Nanobody substitutions against bacterial L-rhamnose mutarotase

This site on bacterial L-rhamnose mutarotase sets aromatic and methionine side chains close to acidic and basic groups and an exposed stretch of loop backbone. A binder has to cover the nonpolar surface while leaving each polar group either a partner or access to water.

Target sequence: MRRYAQVIQLRPEFKDEYIRYHEKVWPGVLATIEACNIRNYSIFLHGSLLVAYLEYHGEDFEADMRRMAADPETQRWWSIMDPMQEPVAEAPAGTRWLELPEVFHFDGAPIGSDS

Starting nanobody (VHH): QLQLQESGPGLVKPSETLSLTCTVSGGSVSTLGYFWSWIRQPPGKGLEWIGHIYSNGRADYNPSLKNRVTISVDTSKNQFSLKLSSVTAADTAVYYCARIISFFNLEDSRGQGTLVTVSS

Predicted complex (target, then binder):
């Protein structure tokens, strides 16, 4: 399992629209995320900064991302989302989402577990 | 199976315009959720992003090149193209086109590359 954290800017004129779309993400998009072995996917918003967190449980990340990108409903979803977003200033040229290094992780015991 | 192939002149004189085309097969430049990039690798150096274009025609460029570069898409020919004006010897490089999955900036396909030499 691998954890990913990424940031991107939300263009200010699309803030309300972006939030509204994410109140009910399309079922086919959610099904594709799950089928591609992604779990615990959250997007947080601070001002105009979007912070995404997800966990990948698959064995071949590139193959799963290619499968996700080939899904027509996901493609349509991304065509709506991509214009609302722009890279943060710190992002390497030619990228959109900036990948963040993990500086701390703690699994902890499962909640409700007796072990 | 997606394939990308760069084509264009391998030799360009200083001050002229470098012009390359990427022909896409096994897929479409109109497919949503991707962007189409030009990158280059000068001899003995790392990869440098030149710019990219979305299927809707929006393009973004490397700020160091922005005044000299144009990227365009031709959906009828299933191609996207690079024009880099006023070239110098510093623009000698292997040029690649690539398809990028926008979600993770994942390069899912890259062409074989074509060497462009800028020489008198």
């Amino acid at each position: 399992m691998r954890r990913y954290a990424q940031v991107i800017q939300l263009r200010p004129e699309f803030k309300d629209e972006y939030i509204r779309y994410h109140e009910k993400v399309w079922p086919g998009v959610l099904a594709t995320i799950e089928a591609c072995n992604i779990r615990n996917y959250s997007i947080f918003l601070h001002g105009s900064l979007l912070v995404a967190y997800l966990e990948y449980h698959g064995e071949d990340f590139e193959a799963d991302m290619r499968r996700m990108a080939a899904d027509p409903e996901t493609q349509r979803w991304w065509s709506i989302m991509d214009p609302m977003q722009e890279p943060v200033a710190e992002a390497p040229a030619g990228t959109r989402w900036l990948e963040l290094p993990e500086v701390f992780h703690f699994d902890g015991a499962p909640i409700g577990s007796d072990s | 199976q997606l394939q990308l192939q760069e084509s264009g002149p391998g030799l360009v004189k200083p001050s002229e315009t470098l012009s390359l085309t990427c022909t896409v097969s096994g897929g479409s430049v109109s497919t949503l959720g991707y962007f189409w990039s030009w990158i280059r690798q000068p001899p003995g150096k790392g990869l440098e992003w030149i710019g990219h274009i979305y299927s809707n025609g929006r393009a973004d460029y490397n700020p160091s090149l922005k005044n000299r570069v144009t990227i365009s898409v031709d959906t009828s020919k299933n191609q996207f193209s690079l024009k880099l004006s006023s070239v110098t010897a510093a623009d000698t490089a292997v040029y690649y086109c690539a398809r990028i999955i926008s979600f993770f900036n994942l390069e899912d396909s890259r062409g074989q590359g074509t060497l462009v030499t800028v020489s008198s």

All structures and binding changes here are computed rather than measured, and reflect how a structure predictor rates each variant's interface. Residues are numbered sequentially along each chain, not by an antibody scheme. Substitutions are always in the binder, and each trial is built on and compared with the baseline, the best design up to that point.

1. Y34T+N105Q leaves predicted affinity about level. In CDR1, the smaller threonine gives up the tyrosine's contact with target A69. In CDR3, glutamine keeps the asparagine's hydrogen bond to the backbone of target W97 but loses the one to R96. Packing is both gained and lost elsewhere, so the effects may cancel. The starting design remains the baseline.

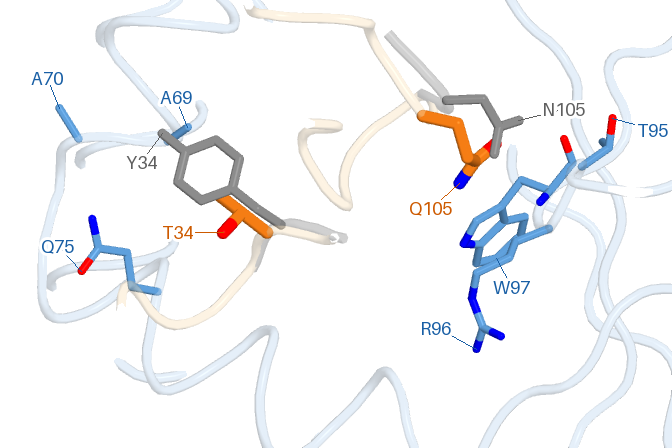
Y34T+N105Q near target A69, R96 and W97, with old side chains in gray, new ones in orange and target residues in blue. Here and below, any dashes link polar atoms that lie close in one sampled model; the description keeps to bonds found in a majority of the models.

2. With Y34R+F104I+N105I, predicted affinity falls sharply, and the model cannot place the binder reliably. In the baseline, CDR3 residue F104 sits among target Y4, Q6, L54, F61 and M65, while binder N105 hydrogen-bonds to the target's loop backbone. Isoleucine offers neither a broad ring nor a polar side chain, so both replacements are plausible causes, as is the new charge at 34.

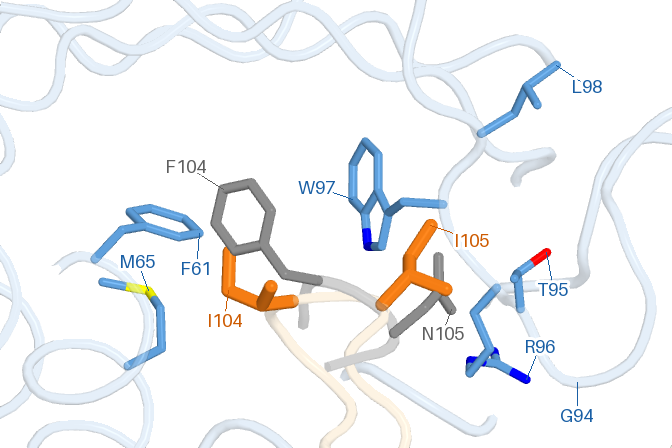
F104I+N105I with target F61, M65, T95, R96 and W97.

3. G33Y+F35D is predicted to bind far worse. Both CDR1 positions only graze the target in the baseline, G33 at target Q75 and W78, and F35 at target G94 and R96. These light contacts do not explain the loss, and the variant has no trustworthy pose. Replacing a glycine and an aromatic residue may disturb the loop's own shape.

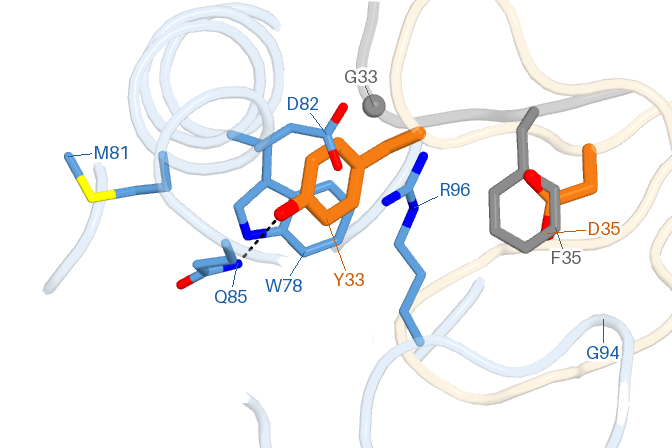
G33Y+F35D with target W78, D82, G94 and R96.

4. G33R+Y54T+S102Y ranks far worse, with no dependable binding geometry. The baseline has hydrogen bonds from Y54 in CDR2 to target R96 and from S102 in CDR3 to target D82. The substitutions put both at risk and add bulk at two small positions, but their effects cannot be separated.

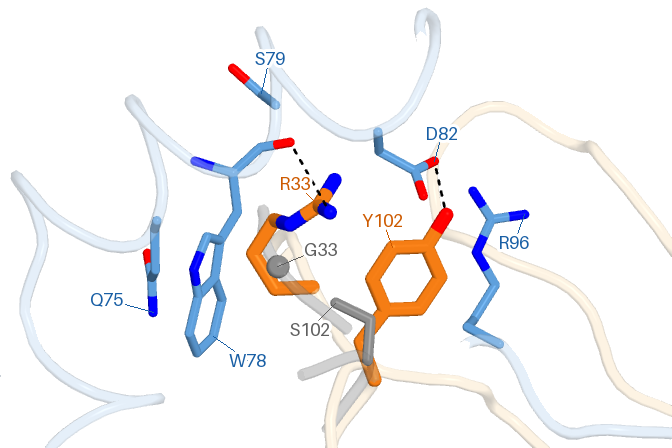
G33R+S102Y with target Q75, W78, S79 and D82.

5. F35N+F104Y+D108Y is predicted to diminish binding greatly, and the pose becomes uncertain. Tyrosine keeps the ring at 104 but would bring a hydroxyl into a largely nonpolar pocket, where it might lack a partner. The loss of the ring at 35, or of the CDR3 acid lying near target R66, could also contribute.

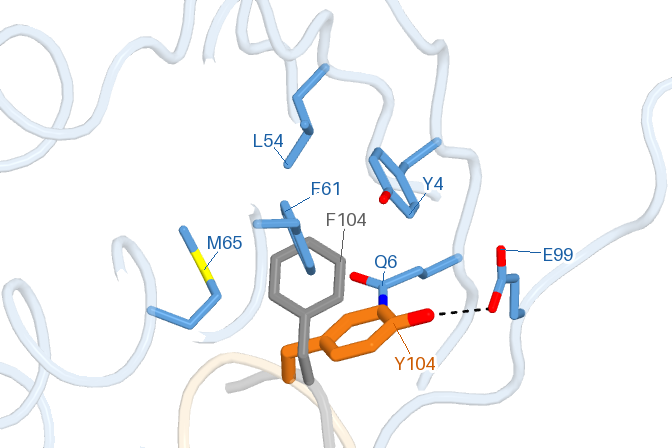
F104Y with target Y4, Q6, L54, F61 and M65.

6. Predicted affinity falls steeply with Y34F+I101R, which yields no reliable complex. In the baseline, CDR3 residue I101 rests against target R66, A69 and W78. Arginine would put a positive charge on this partly nonpolar patch, next to another arginine. That seems a likelier cause than removing the hydroxyl at 34, although neither is tested alone.

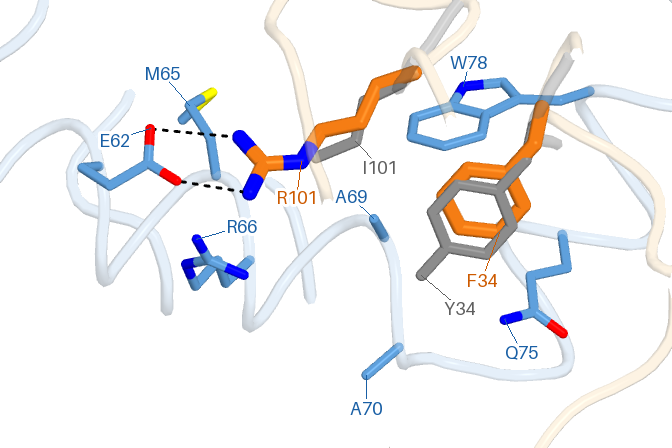
Y34F+I101R with target M65, R66, A69 and W78.

7. S102Y+D108P ranks far worse, and its placement is unresolved. As in trial 4, a large ring replaces the serine that hydrogen-bonds to target D82, so tyrosine may fit poorly here. Proline at 108 also removes a charge and could constrain the base of CDR3.

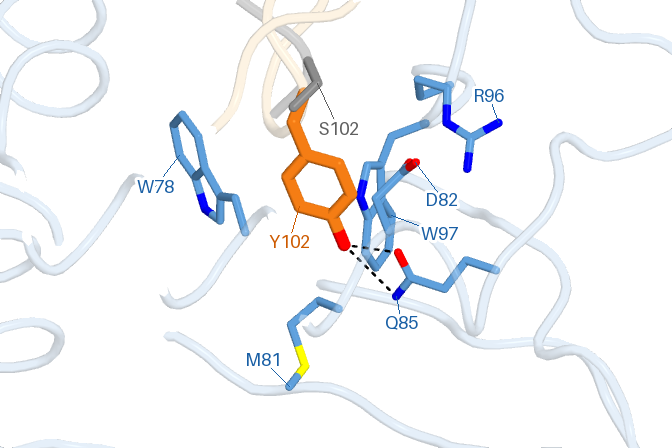
S102Y with target W78, M81, D82 and R96.

8. T31A+F103S is predicted to bind worse. CDR3 residue F103 reaches target Y41, L54, M65, M68 and W78, whereas serine reaches only W78, to which it hydrogen-bonds. Binder F104 picks up target M68 and W78 but leaves Q6. Lost packing is a reasonable explanation, since T31 in CDR1 has only a marginal contact with target Q75 to give up.

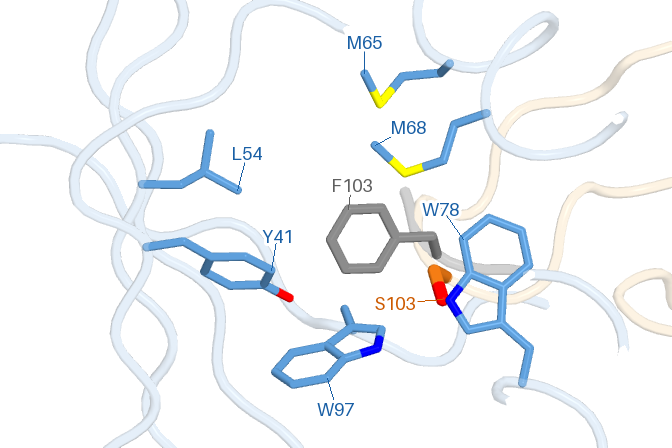
F103S with target Y41, L54, M65, M68 and W78.

9. With Y34D+F103I, predicted affinity falls. Aspartate at 34 loses the contact with target A69, and isoleucine at 103 retains only target W78. Hydrophobicity alone does not preserve the phenylalanine's contacts, probably because the branched side chain has less reach.

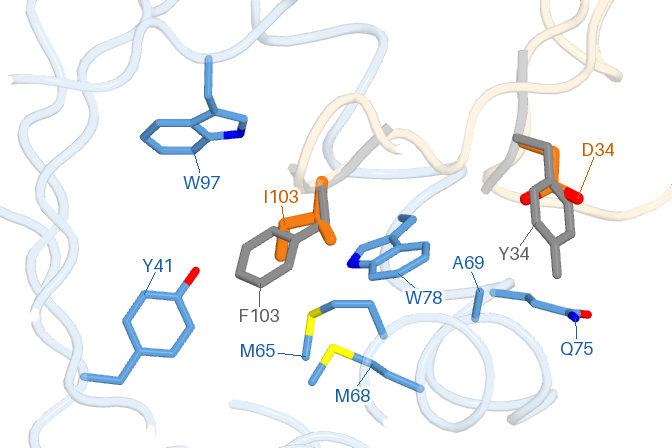
Y34D+F103I with target Y41, M65, A69 and W78.

10. L32Y+L106D ranks worse and gives no pose reliable enough to interpret. In the baseline, L32 in CDR1 lies along target helix residues Q75, R76 and S79, and L106 in CDR3 touches target E62 and M65. An aspartate at 106 could be repelled by the glutamate and would cover the methionine poorly.

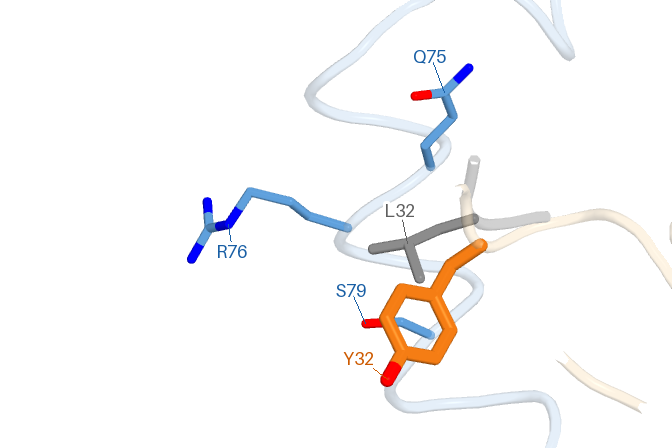
L32Y with target Q75, R76 and S79.

11. Y54F+D60E is predicted to boost binding. In CDR2, D60 only just reaches target R96, while the longer glutamate forms a salt bridge with it. F54 gives up the tyrosine's hydrogen bond to that arginine but still lies against it and also touches target D82. The ion pair may more than repay the lost bond. Both substitutions enter the baseline.

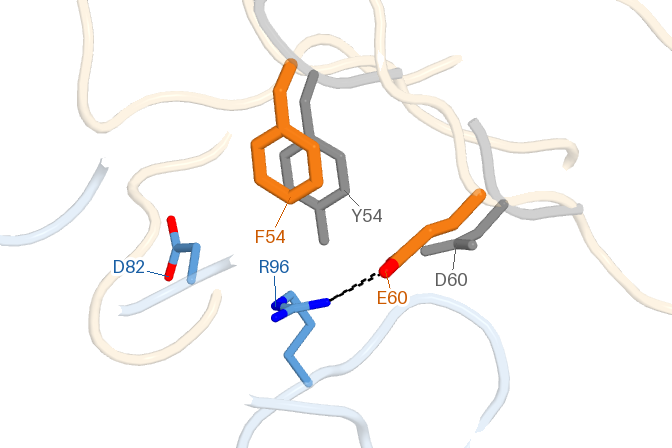
Y54F+D60E with target D82 and R96.

12. L32G+F54N+I100Y ranks about the same and is not kept. Glycine and asparagine give up most of the packing at 32 and 54, and CDR3 position 100 has no lasting target contact with either side chain. Binder S102 also loses its hydrogen bond. New contacts from T31 to target Q75 and from F104 to target M65 may compensate.

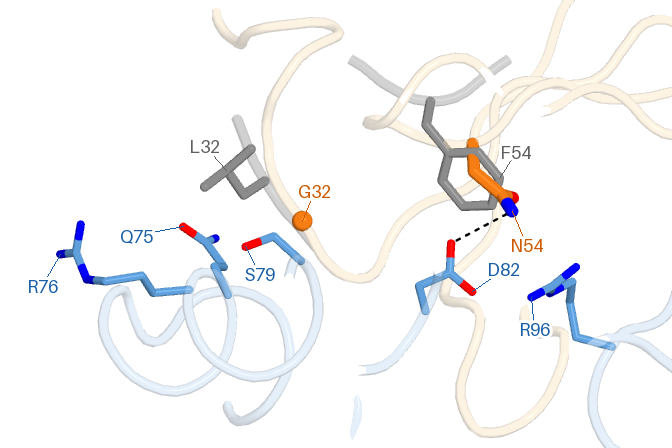
L32G+F54N with target Q75, R76, S79, D82 and R96.

13. L32Y+I101L+F103M is predicted to bind much worse. Y32 keeps only S79 on the target helix, and L101 trades target R66 and A69 for M65. M103 touches just target Y41, in place of the ring's broad contacts, and the bond from S102 to target D82 disappears. Poorer fit at several positions probably outweighs the packing gained elsewhere.

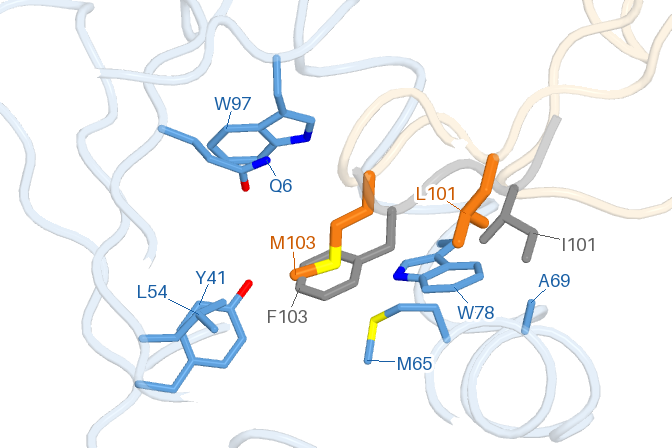
I101L+F103M with target Y41, L54, M65, A69 and W78.

14. With F103Q+N105D, predicted affinity rises. Q103 lies against target W78 and W97 and leaves the rest of the ring's former partners, so the extent of packing does not explain the gain. D105 keeps the hydrogen bonds to the backbone of target R96 and W97 and now packs against R96. A carboxylate may suit backbone NH groups beside a basic residue, but its contribution is not isolated. The pair is carried forward.

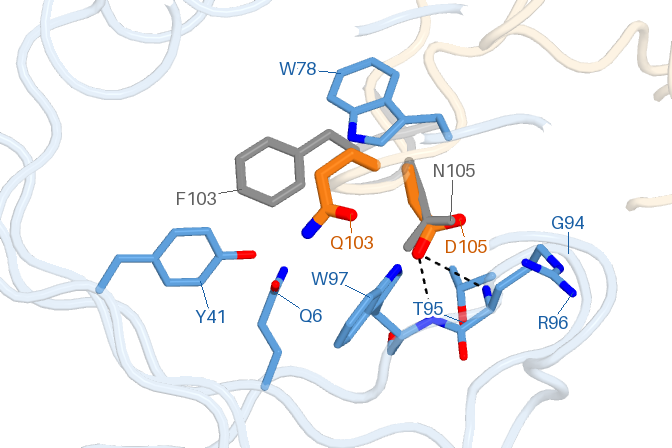
F103Q+N105D with target Y41, W78, T95, R96 and W97.

15. F35Y+S102K+Q103F is predicted to diminish binding. The contacts look favorable and do not account for this: Y35 hydrogen-bonds to the backbone of target G94, K102 forms a salt bridge with target D82, and F103 regains its nonpolar partners. Confining a lysine beside target W78 may be costly, or glutamine may suit 103 better in this background.

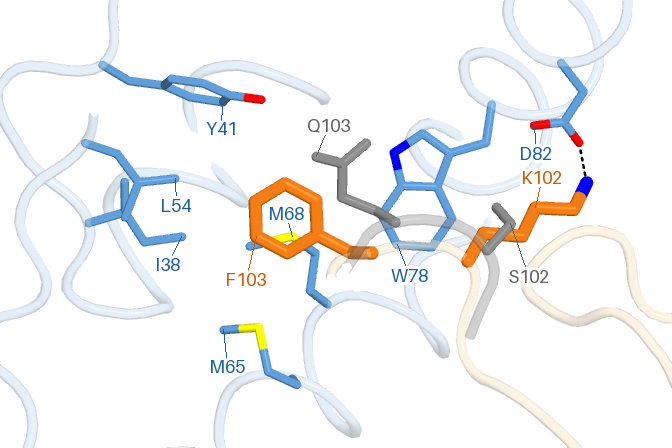
S102K+Q103F with target Y41, L54, M65, W78 and D82.

16. F35Y+N56D+S102I ranks better and becomes the baseline. Y35 again bonds to the backbone of target G94, this time staying against R96. I102 replaces the hydrogen bond to target D82 with packing, and that acid gains a salt bridge from CDR2 residue R58, which is no longer close to the like charge of target R11. D56, also in CDR2, only brushes target P83. Better charge pairing may explain part of the gain, though no single substitution can be credited.

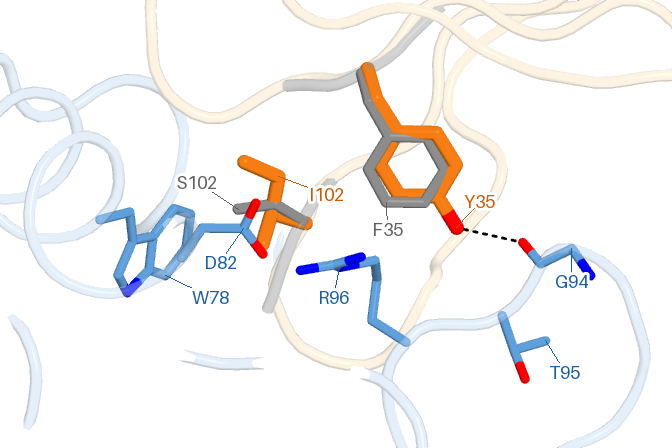
F35Y+S102I with target W78, D82, G94 and R96.

17. Predicted affinity falls by a wide margin with Y35D+Q103W+L106H. D35 forms a salt bridge with target R96 but loses the bond to G94. W103 reaches target L54, M65 and M68 while leaving W97, and binder D105 loses its hydrogen bond to that tryptophan's backbone. H106 keeps the leucine's partners. A loosened hold on the target loop may outweigh the new contacts.

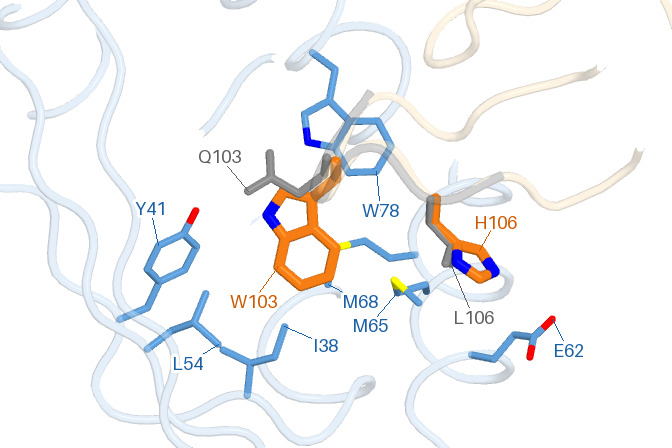
Q103W+L106H with target L54, E62, M65, M68 and W78.

The best design overall is that of trial 16, which carries F35Y+Y54F+N56D+D60E+S102I+F103Q+N105D. It is predicted to bind far better than the starting nanobody, and its interface is modelled with confidence.

Final sequence: QLQLQESGPGLVKPSETLSLTCTVSGGSVSTLGYYWSWIRQPPGKGLEWIGHIFSDGRAEYNPSLKNRVTISVDTSKNQFSLKLSSVTAADTAVYYCARIIIQFDLEDSRGQGTLVTVSS

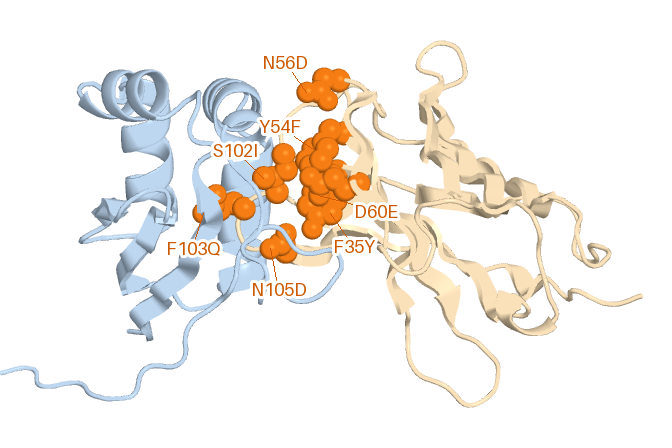
The whole final complex, with the target in pale blue, the binder in pale orange and side chains that differ from the start as orange spheres.

The predictions favor a binder whose CDR3 covers the target's nonpolar surface. F104 sits among target Y4, Q6, L54, F61 and M65, flanked by I101 on target R66, A69 and W78 and by L106 on target E62 and M65. Every variant altering one of these three ranks worse, though always with other substitutions present. At 103, more contact is not necessarily better: glutamine between target W78 and W97 is favored when paired with D105.

Along the target loop from G94 to W97, the predictions favor side chains that hydrogen-bond to backbone, namely Y35 and D105, with framework W49 and CDR2 H52 packed alongside. Charged target residues are met by opposite charges: R96 by binder E60, D82 by binder R58, and R66 by binder D108. Binder I102, L32 and F54 add packing, although the latter two can be replaced in one combination with little predicted change.

The combinations to avoid, on these predictions, include those with bulky residues at 33, aspartate or asparagine at 35, arginine at 101, tyrosine or lysine at 102, or aspartate at 106. Serine, isoleucine, methionine and tryptophan at 103 also appear only in variants that rank worse. Because no substitution is tried alone, each preference is an inference from combined changes.